Scientist: The target is a HEAT repeat domain-containing protein from Verrucomicrobiota: MRISRQQKLWTAWGGCALLIAMLAIAYFSGHIQFMNPANALRSQAEPDRFDGLIYIANKGTEGRRWQYLVIQTLSNDPSPDIREMAVITLRELGKDAESMKCLRKCLATEKEAIVKEAIKDLLWQWQP

The starting nanobody, numbered sequentially along its chain, is: EVQLVESGGGLVQAGGSLRLSCVASGITVSTAALAWYRQPPGNERDWVATILPGGEYYADSVKGRFTVSRDNAKNTLYLQMNSLEPEDTATYYCWDMRRNIWGQGTLVTVSS

The two are predicted to dock like this:
Amino acid sequence: MRISRQQKLWTAWGGCALLIAMLAIAYFSGHIQFMNPANALRSQAEPDRFDGLIYIANKGTEGRRWQYLVIQTLSNDPSPDIREMAVITLRELGKDAESMKCLRKCLATEKEAIVKEAIKDLLWQWQP
Amino acid sequence: EVQLVESGGGLVQAGGSLRLSCVASGITVSTAALAWYRQPPGNERDWVATILPGGEYYADSVKGRFTVSRDNAKNTLYLQMNSLEPEDTATYYCWDMRRNIWGQGTLVTVSS
């Protein structure tokens, strides 16, 4: 079976167009959809900081690469809602010695009753 | 025991509205950390909205169209869904974030 010159040209162009489209999708997914949790958690807008935490939490144990950000957020964020979400995010990352150390330290200084209860609940769940 | 029971799902045309309910027992909704997630057919579960004691938080895909709220007297969490699109078709789940307890879900189908 012979492939015409025109069919060879269309096949090559279709393959290139598909590759370019796939690269564009990957690129824009990395720039538009890919969350940068460090930038999100530095935002002055509380909803952006929440989005950063939910992104990390949804990664499960793969989100441990951002544990340091979650710990900083639990320690320092001015919003009780964001601090509570940080506790929930640490749970989703899984039991870990650094997280437990932070939870005990933060419990000692936390002023908001709802956040204190969240910290106590998680420490209790993680006890042997 | 904490139980969460979702209801209010059904078939709706694009552009329509629907309100989902999540009736809770074993917790007090007014101070709870509760979320709505959805699972589109054949896809992974996506976050929709969260309500915490201090505020409400929404996924970008639903901002301005969906509203989460609670009725403390009925111990019920609501999700008001407006301007529905076929992409909103999913099973919607209520989640107690602190206890890690999920409801059984309610199906929403949005037709063109």
């Amino acid at each position: 079976m012979r492939i015409s010159r025109q069919q060879k040209l269309w096949t090559a162009w279709g393959g290139c167009a598909l590759l370019i489209a796939m690269l564009a999708i990957a690129y824009f997914s990395g720039h538009i959809q890919f969350m940068n949790p460090a930038n999100a958690l530095r935002s002055q807008a509380e909803p952006d900081r929440f989005d950063g935490l939910i992104y990390i939490a949804n990664k499960g144990t793969e989100g441990r690469r951002w544990q340091y950000l979650v710990i900083q957020t639990l320690s320092n964020d001015p919003s009780p809602d964001i601090r509570e979400m940080a506790v929930i995010t640490l749970r989703e990352l899984g039991k870990d010695a650094e997280s437990m150390k932070c939870l005990r330290k933060c419990l000692a200084t936390e002023k908001e009753a709802i956040v204190k209860e969240a910290i106590k609940d998680l420490l209790w769940q993680w006890q042997p | 025991e904490v139980q969460l029971v979702e209801s209010g799902g059904g078939l709706v045309q694009a552009g329509g509205s629907l309100r989902l309910s999540c009736v809770a027992s074993g917790i007090t909704v007014s101070t709870a950390a509760l979320a709505w997630y959805r699972q589109p057919p054949g896809n992974e579960r996506d976050w929709v909205a969260t309500i915490l004691p201090g505020g409400e938080y929404y996924a970008d895909s639903v901002k301005g169209r969906f509203t989460v709220s609670r009725d403390n007297a009925k111990n019920t969490l609501y999700l008001q869904m407006n301007s529905l699109e076929p992409e909103d078709t999913a099973t919607y789940y209520c989640w107690d974030m602190r206890r890690n307890i999920w409801g059984q879900g309610t199906l929403v189908t949005v037709s063109s």

Colleague: All structures and binding outcomes here are computed predictions, not assay measurements.

Scientist: In the binder's CDR3, M97 rests against target M85 and I88, and its backbone hydrogen-bonds to R91. Is binding lower or higher after M97W?

Colleague: Much lower, by prediction. The binder has no reliable placement, perhaps because the rigid indole cannot fit where flexible methionine does.

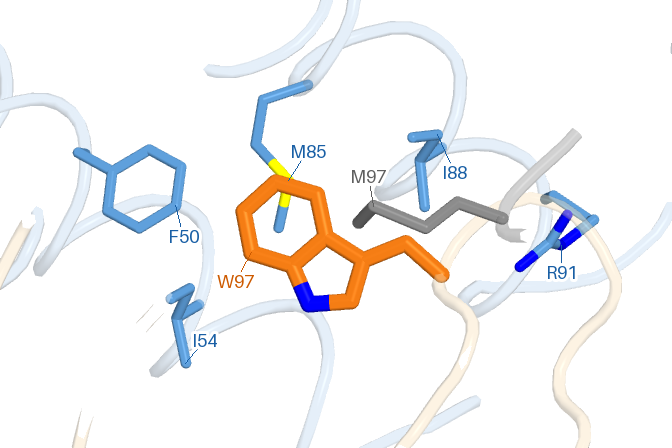
M97W near target M85, I88 and R91, with the old side chain gray, the new one orange and target residues blue. In every panel, a dashed line is a polar contact in that particular model; the text follows the consensus of the predictions, so the two can differ.

Scientist: I only have budget for improvements. Does A33K qualify, at a CDR1 position that just grazes target E84?

Colleague: It doesn't; predicted binding falls sharply. No dependable complex emerges. Despite the nearby acid, there may be too little room for lysine.

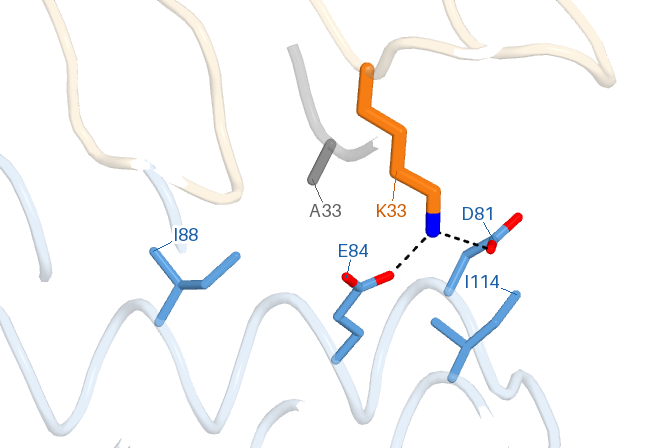
A33K near target D81, E84, I88 and I114.

Scientist: The backbone of G55, in CDR2, hydrogen-bonds to target D81. Does G55E make the binder less sticky?

Colleague: Yes, it is predicted to be less sticky. Glutamate loses that bond and only brushes target P47 and D81, whose negative charge probably repels it.

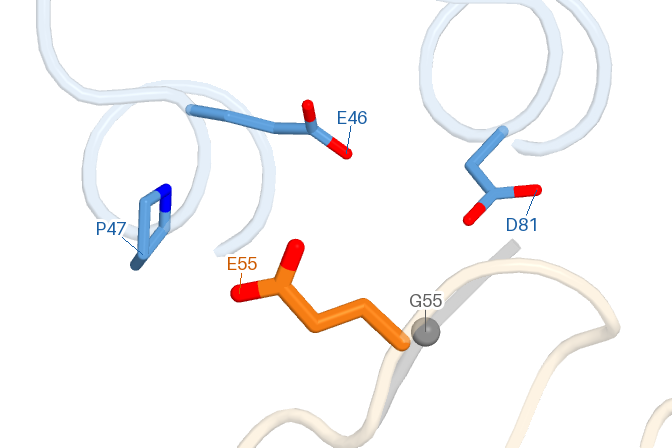
G55E near target E46, P47 and D81.

Scientist: In CDR2, T50 and Y57 both lean on target F50, and Y57 also contacts and hydrogen-bonds to E46 and D81. With T50A and Y57E, would binding get stronger?

Colleague: No, it is expected to weaken greatly, leaving no clear binding arrangement. Replacing an aromatic ring with an acid between two target acids looks costly, though T50A may contribute.

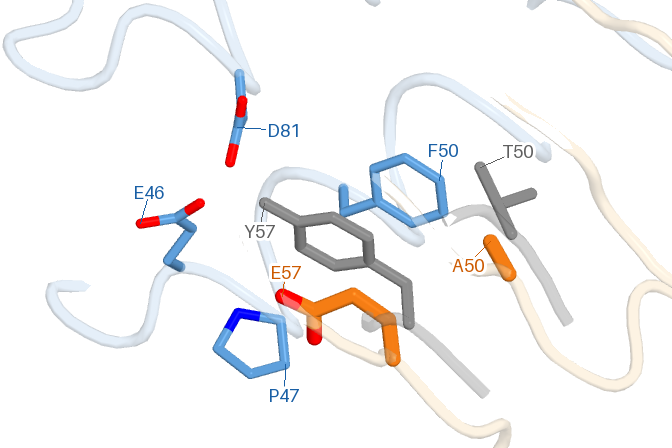
T50A and Y57E near target E46, P47, F50 and D81.

Scientist: G55R and M97S change the binder residues at target D81 and the M85/I88 patch, respectively. Does binding rise or fall?

Colleague: It falls steeply in the predictions, and the binder's position becomes uncertain. Serine likely gives up hydrophobic contact and arginine may crowd CDR2, but their effects aren't separated.

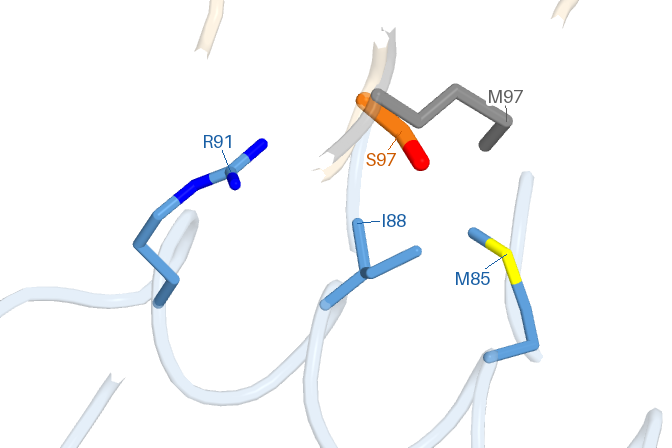
M97S, overlaid on the baseline pose, near target M85, I88 and R91.

Scientist: Binder L52, in CDR2, lies against target D81, while M97 covers M85 and I88. Is L52Q with M97E worth my budget?

Colleague: No, computed binding drops heavily, with no trustworthy structure to inspect. A charge on that hydrophobic patch is a plausible cause, although losing leucine could matter too.

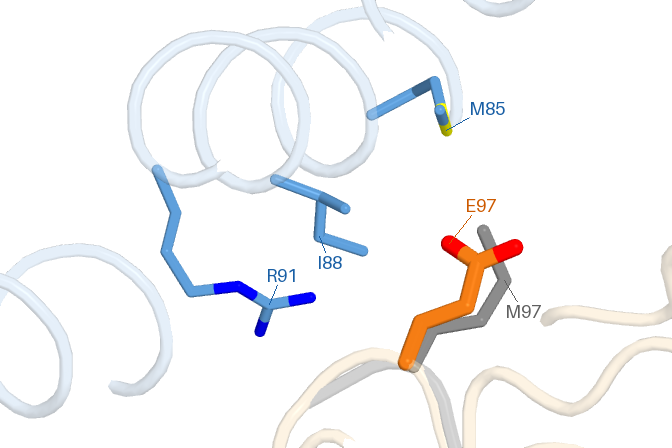
M97E, overlaid on the baseline pose, near target M85, I88 and R91.

Scientist: In CDR2, P53 touches target I114, and Y57 spans E46, F50 and D81. Is the binder less sticky with P53K and Y57N?

Colleague: Yes, as modelled. K53 still touches I114, but N57 keeps only F50, and binder G55 loses its bond to D81. Binder R98 gains contacts with target A118 and Q125, apparently too little to compensate.

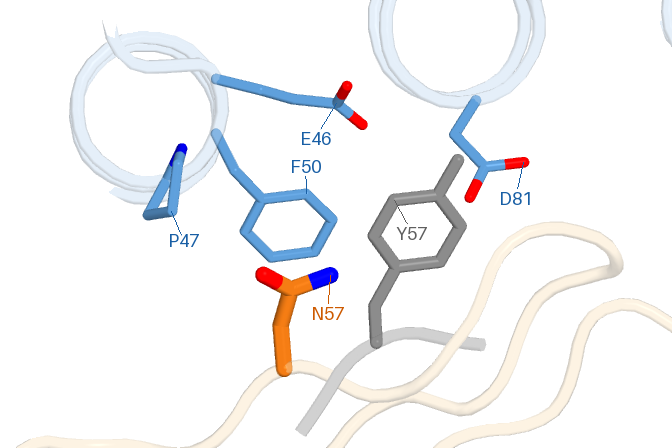
Y57N near target E46, P47, F50 and D81.

Scientist: Binder L52 sits against target D81, and Y58, also in CDR2, skims target D51. Would L52R with Y58F strengthen binding?

Colleague: No, predicted binding would weaken greatly. R52 forms a salt bridge with D81 and touches target F50, while F58 makes no lasting contact. However, binder G54 and G55 both lose their backbone bonds to D81, suggesting that a salt bridge can displace more than it adds.

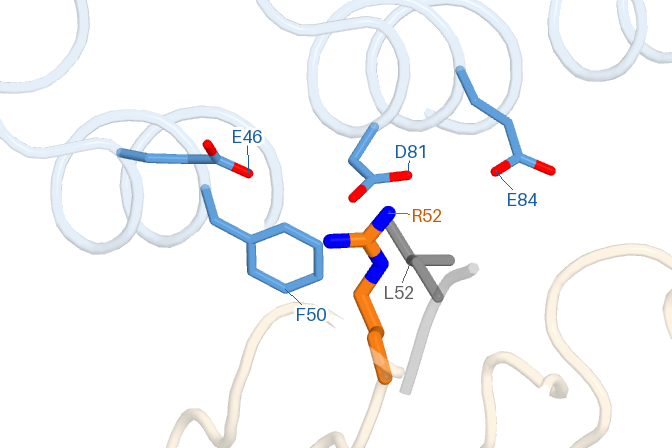
L52R near target E46, F50, D81 and E84.

Scientist: R98, in CDR3, has a salt bridge to target E84 and a backbone bond to R91, while binder G55 bonds to D81. Is binding lower or higher after G55D with R98I?

Colleague: Far lower, in the computation, with no convincing placement. Adding an acid and removing a base both seem ill suited to this acidic surface.

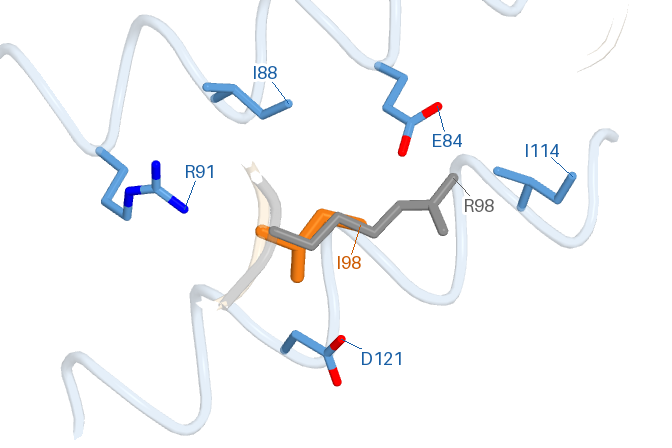
R98I, overlaid on the baseline pose, near target E84, I88, R91 and D121.

Scientist: Binder G55 can offer target D81 only its backbone. Does G55S qualify for my budget?

Colleague: It qualifies; predicted binding goes up, and this becomes the baseline. Serine hydrogen-bonds to D81, although binder G54 loses its bond there and P53 leaves target I114. A small, uncharged hydrogen-bond donor probably suits the carboxylate.

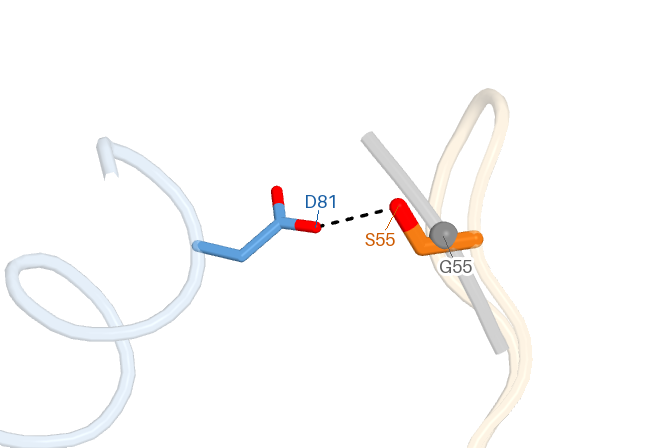
G55S beside target D81.

Scientist: Binder T50 touches target F50, and S55 now bonds to D81. Do T50K and S55Q reduce stickiness?

Colleague: Yes, severely, according to the prediction. No well-defined complex appears. Both replacements are longer, so crowding at either site is possible.

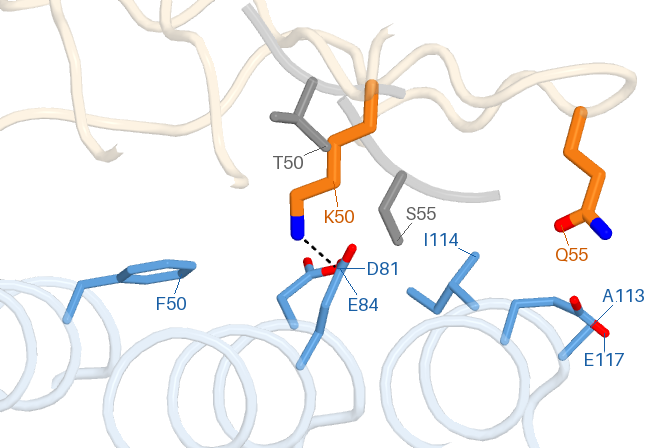
T50K and S55Q near target F50, D81, E84 and I114.

Scientist: Suppose the binder carried S55R, at that D81 contact, and R99A, where CDR3 lightly touches target R91. Would binding get stronger?

Colleague: No, it is expected to be much weaker, and the contacts can't be read reliably. Both variants with arginine at binder position 55 fare badly, hinting at limited space, but neither isolates it.

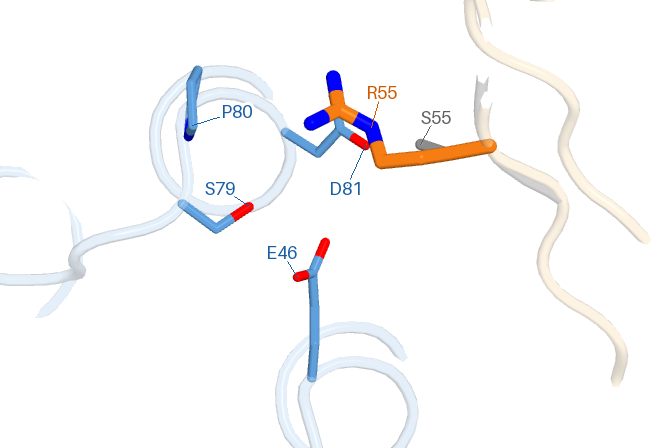
S55R, overlaid on the baseline pose, near target E46, P80 and D81.

Scientist: In the baseline, binder P53 and G54 have no persistent target contact. Which way does binding move with P53K and G54R?

Colleague: Up, by prediction, and both mutations join the baseline. K53 meets target I114, while R54 makes a salt bridge to E112 and a backbone bond to D81. Binder S55 adds bonds to E46 and D81, and R98 reaches I88, though Y57 loses its D81 bond. Positive charge probably suits this acidic edge, but neither mutation can take sole credit.

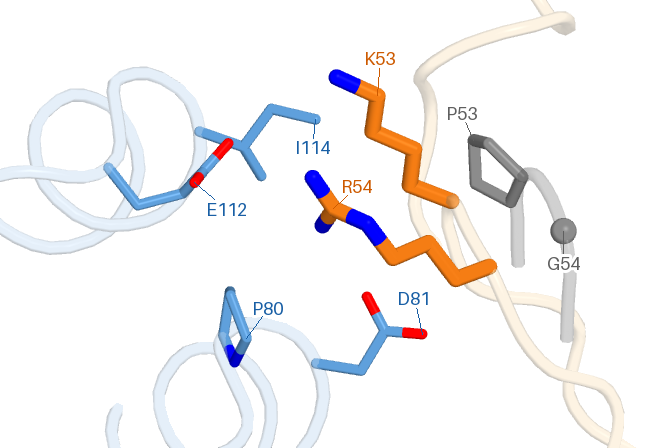
P53K and G54R near target P80, D81, E112 and I114.

Scientist: Binder R54 holds target E112 and D81, while Y57 bonds to E46 and lies against P47 and F50. Does R54L with Y57H earn a place in my budget?

Colleague: It doesn't; predicted binding is about flat, so the baseline stays. L54 keeps the backbone bond and nestles against D81, H57 retains target F50, and K53 gains a backbone bond to D81. That may offset the lost salt bridges to target E112 and E84 and the lost contacts with E46, P47 and I88.

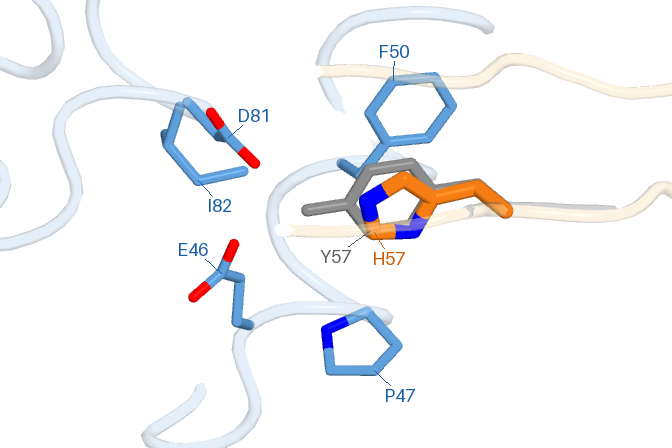
Y57H near target E46, P47, F50, D81 and I82.

Scientist: Binder T50 rests on target F50. Does T50E leave the binder less sticky?

Colleague: Yes, far less in the prediction, with no credible bound position. Burying a carboxylate against a phenyl ring probably costs too much in lost hydration.

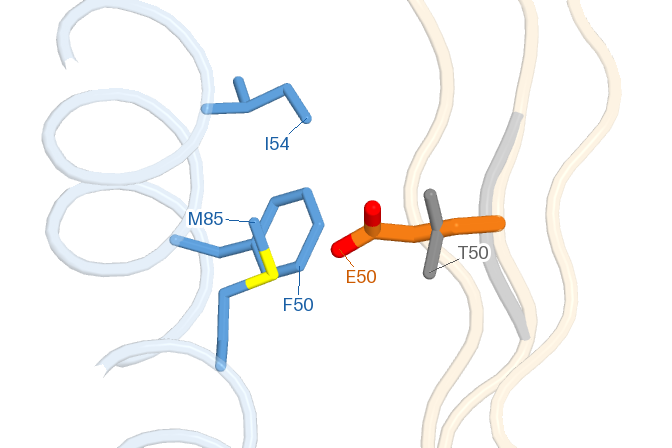
T50E, overlaid on the baseline pose, near target F50, I54 and M85.

Scientist: Binder L52 touches target D81, and Y58 has no consistent contact. With L52M and Y58K, would binding get stronger?

Colleague: Yes, it is predicted to strengthen, and both are kept. M52 spreads across target D81, E84 and M85, while K58 merely grazes D51. Binder Y37 and Y57 gain packing against target N58 and E46, respectively, though R98 loses E117 and Q125. Methionine's flexible reach may explain the gain, but lysine's charge could also help.

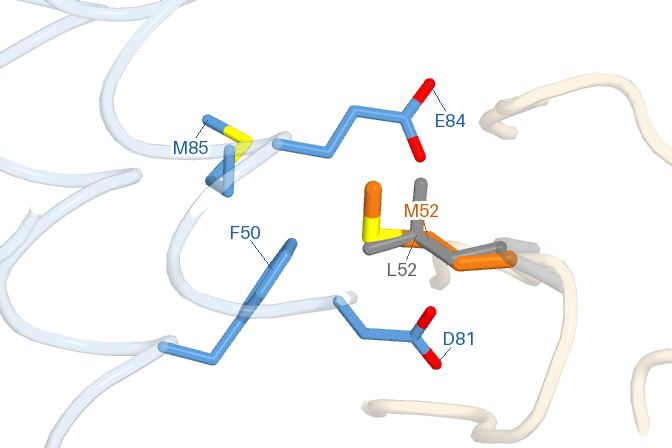
L52M near target F50, D81, E84 and M85.

Scientist: Which design comes out best overall?

Colleague: The one carrying L52M, P53K, G54R, G55S and Y58K, all in CDR2. It has a confidently modelled interface and far better predicted binding than the start: EVQLVESGGGLVQAGGSLRLSCVASGITVSTAALAWYRQPPGNERDWVATIMKRSEYKADSVKGRFTVSRDNAKNTLYLQMNSLEPEDTATYYCWDMRRNIWGQGTLVTVSS

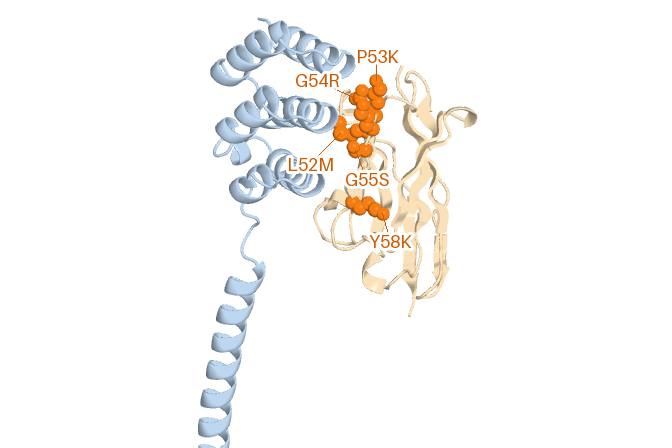
The final complex, with the target pale blue, the binder pale orange and the mutated side chains as orange spheres.

Scientist: What does this target want from a binder?

Colleague: The predictions favor covering the hydrophobic patches on its helices while offering hydrogen bonds and positive charge to the surrounding acids. In CDR2, that means flexible M52 reaching target M85, small, polar S55 bonding to E46 and D81, and basic K53 and R54 pairing with E112. An aromatic ring at binder position 57 suits target F50, though the R54L and Y57H pair suggests some latitude at both sites.

In CDR3, they favor methionine at 97 over target M85 and I88, and arginine at 98 bridging E84 and D121, with both backbones bonding to R91. Framework Y37 meets target N58, and W47 covers target F50 and I54, though neither is varied.

They disfavor acids at binder positions 50 and 55, lysine at 33 and tryptophan at 97. Paired mutations also caution against long side chains at 55, polar ones at 97, and gaining a salt bridge at the expense of CDR2's backbone bonds to target D81.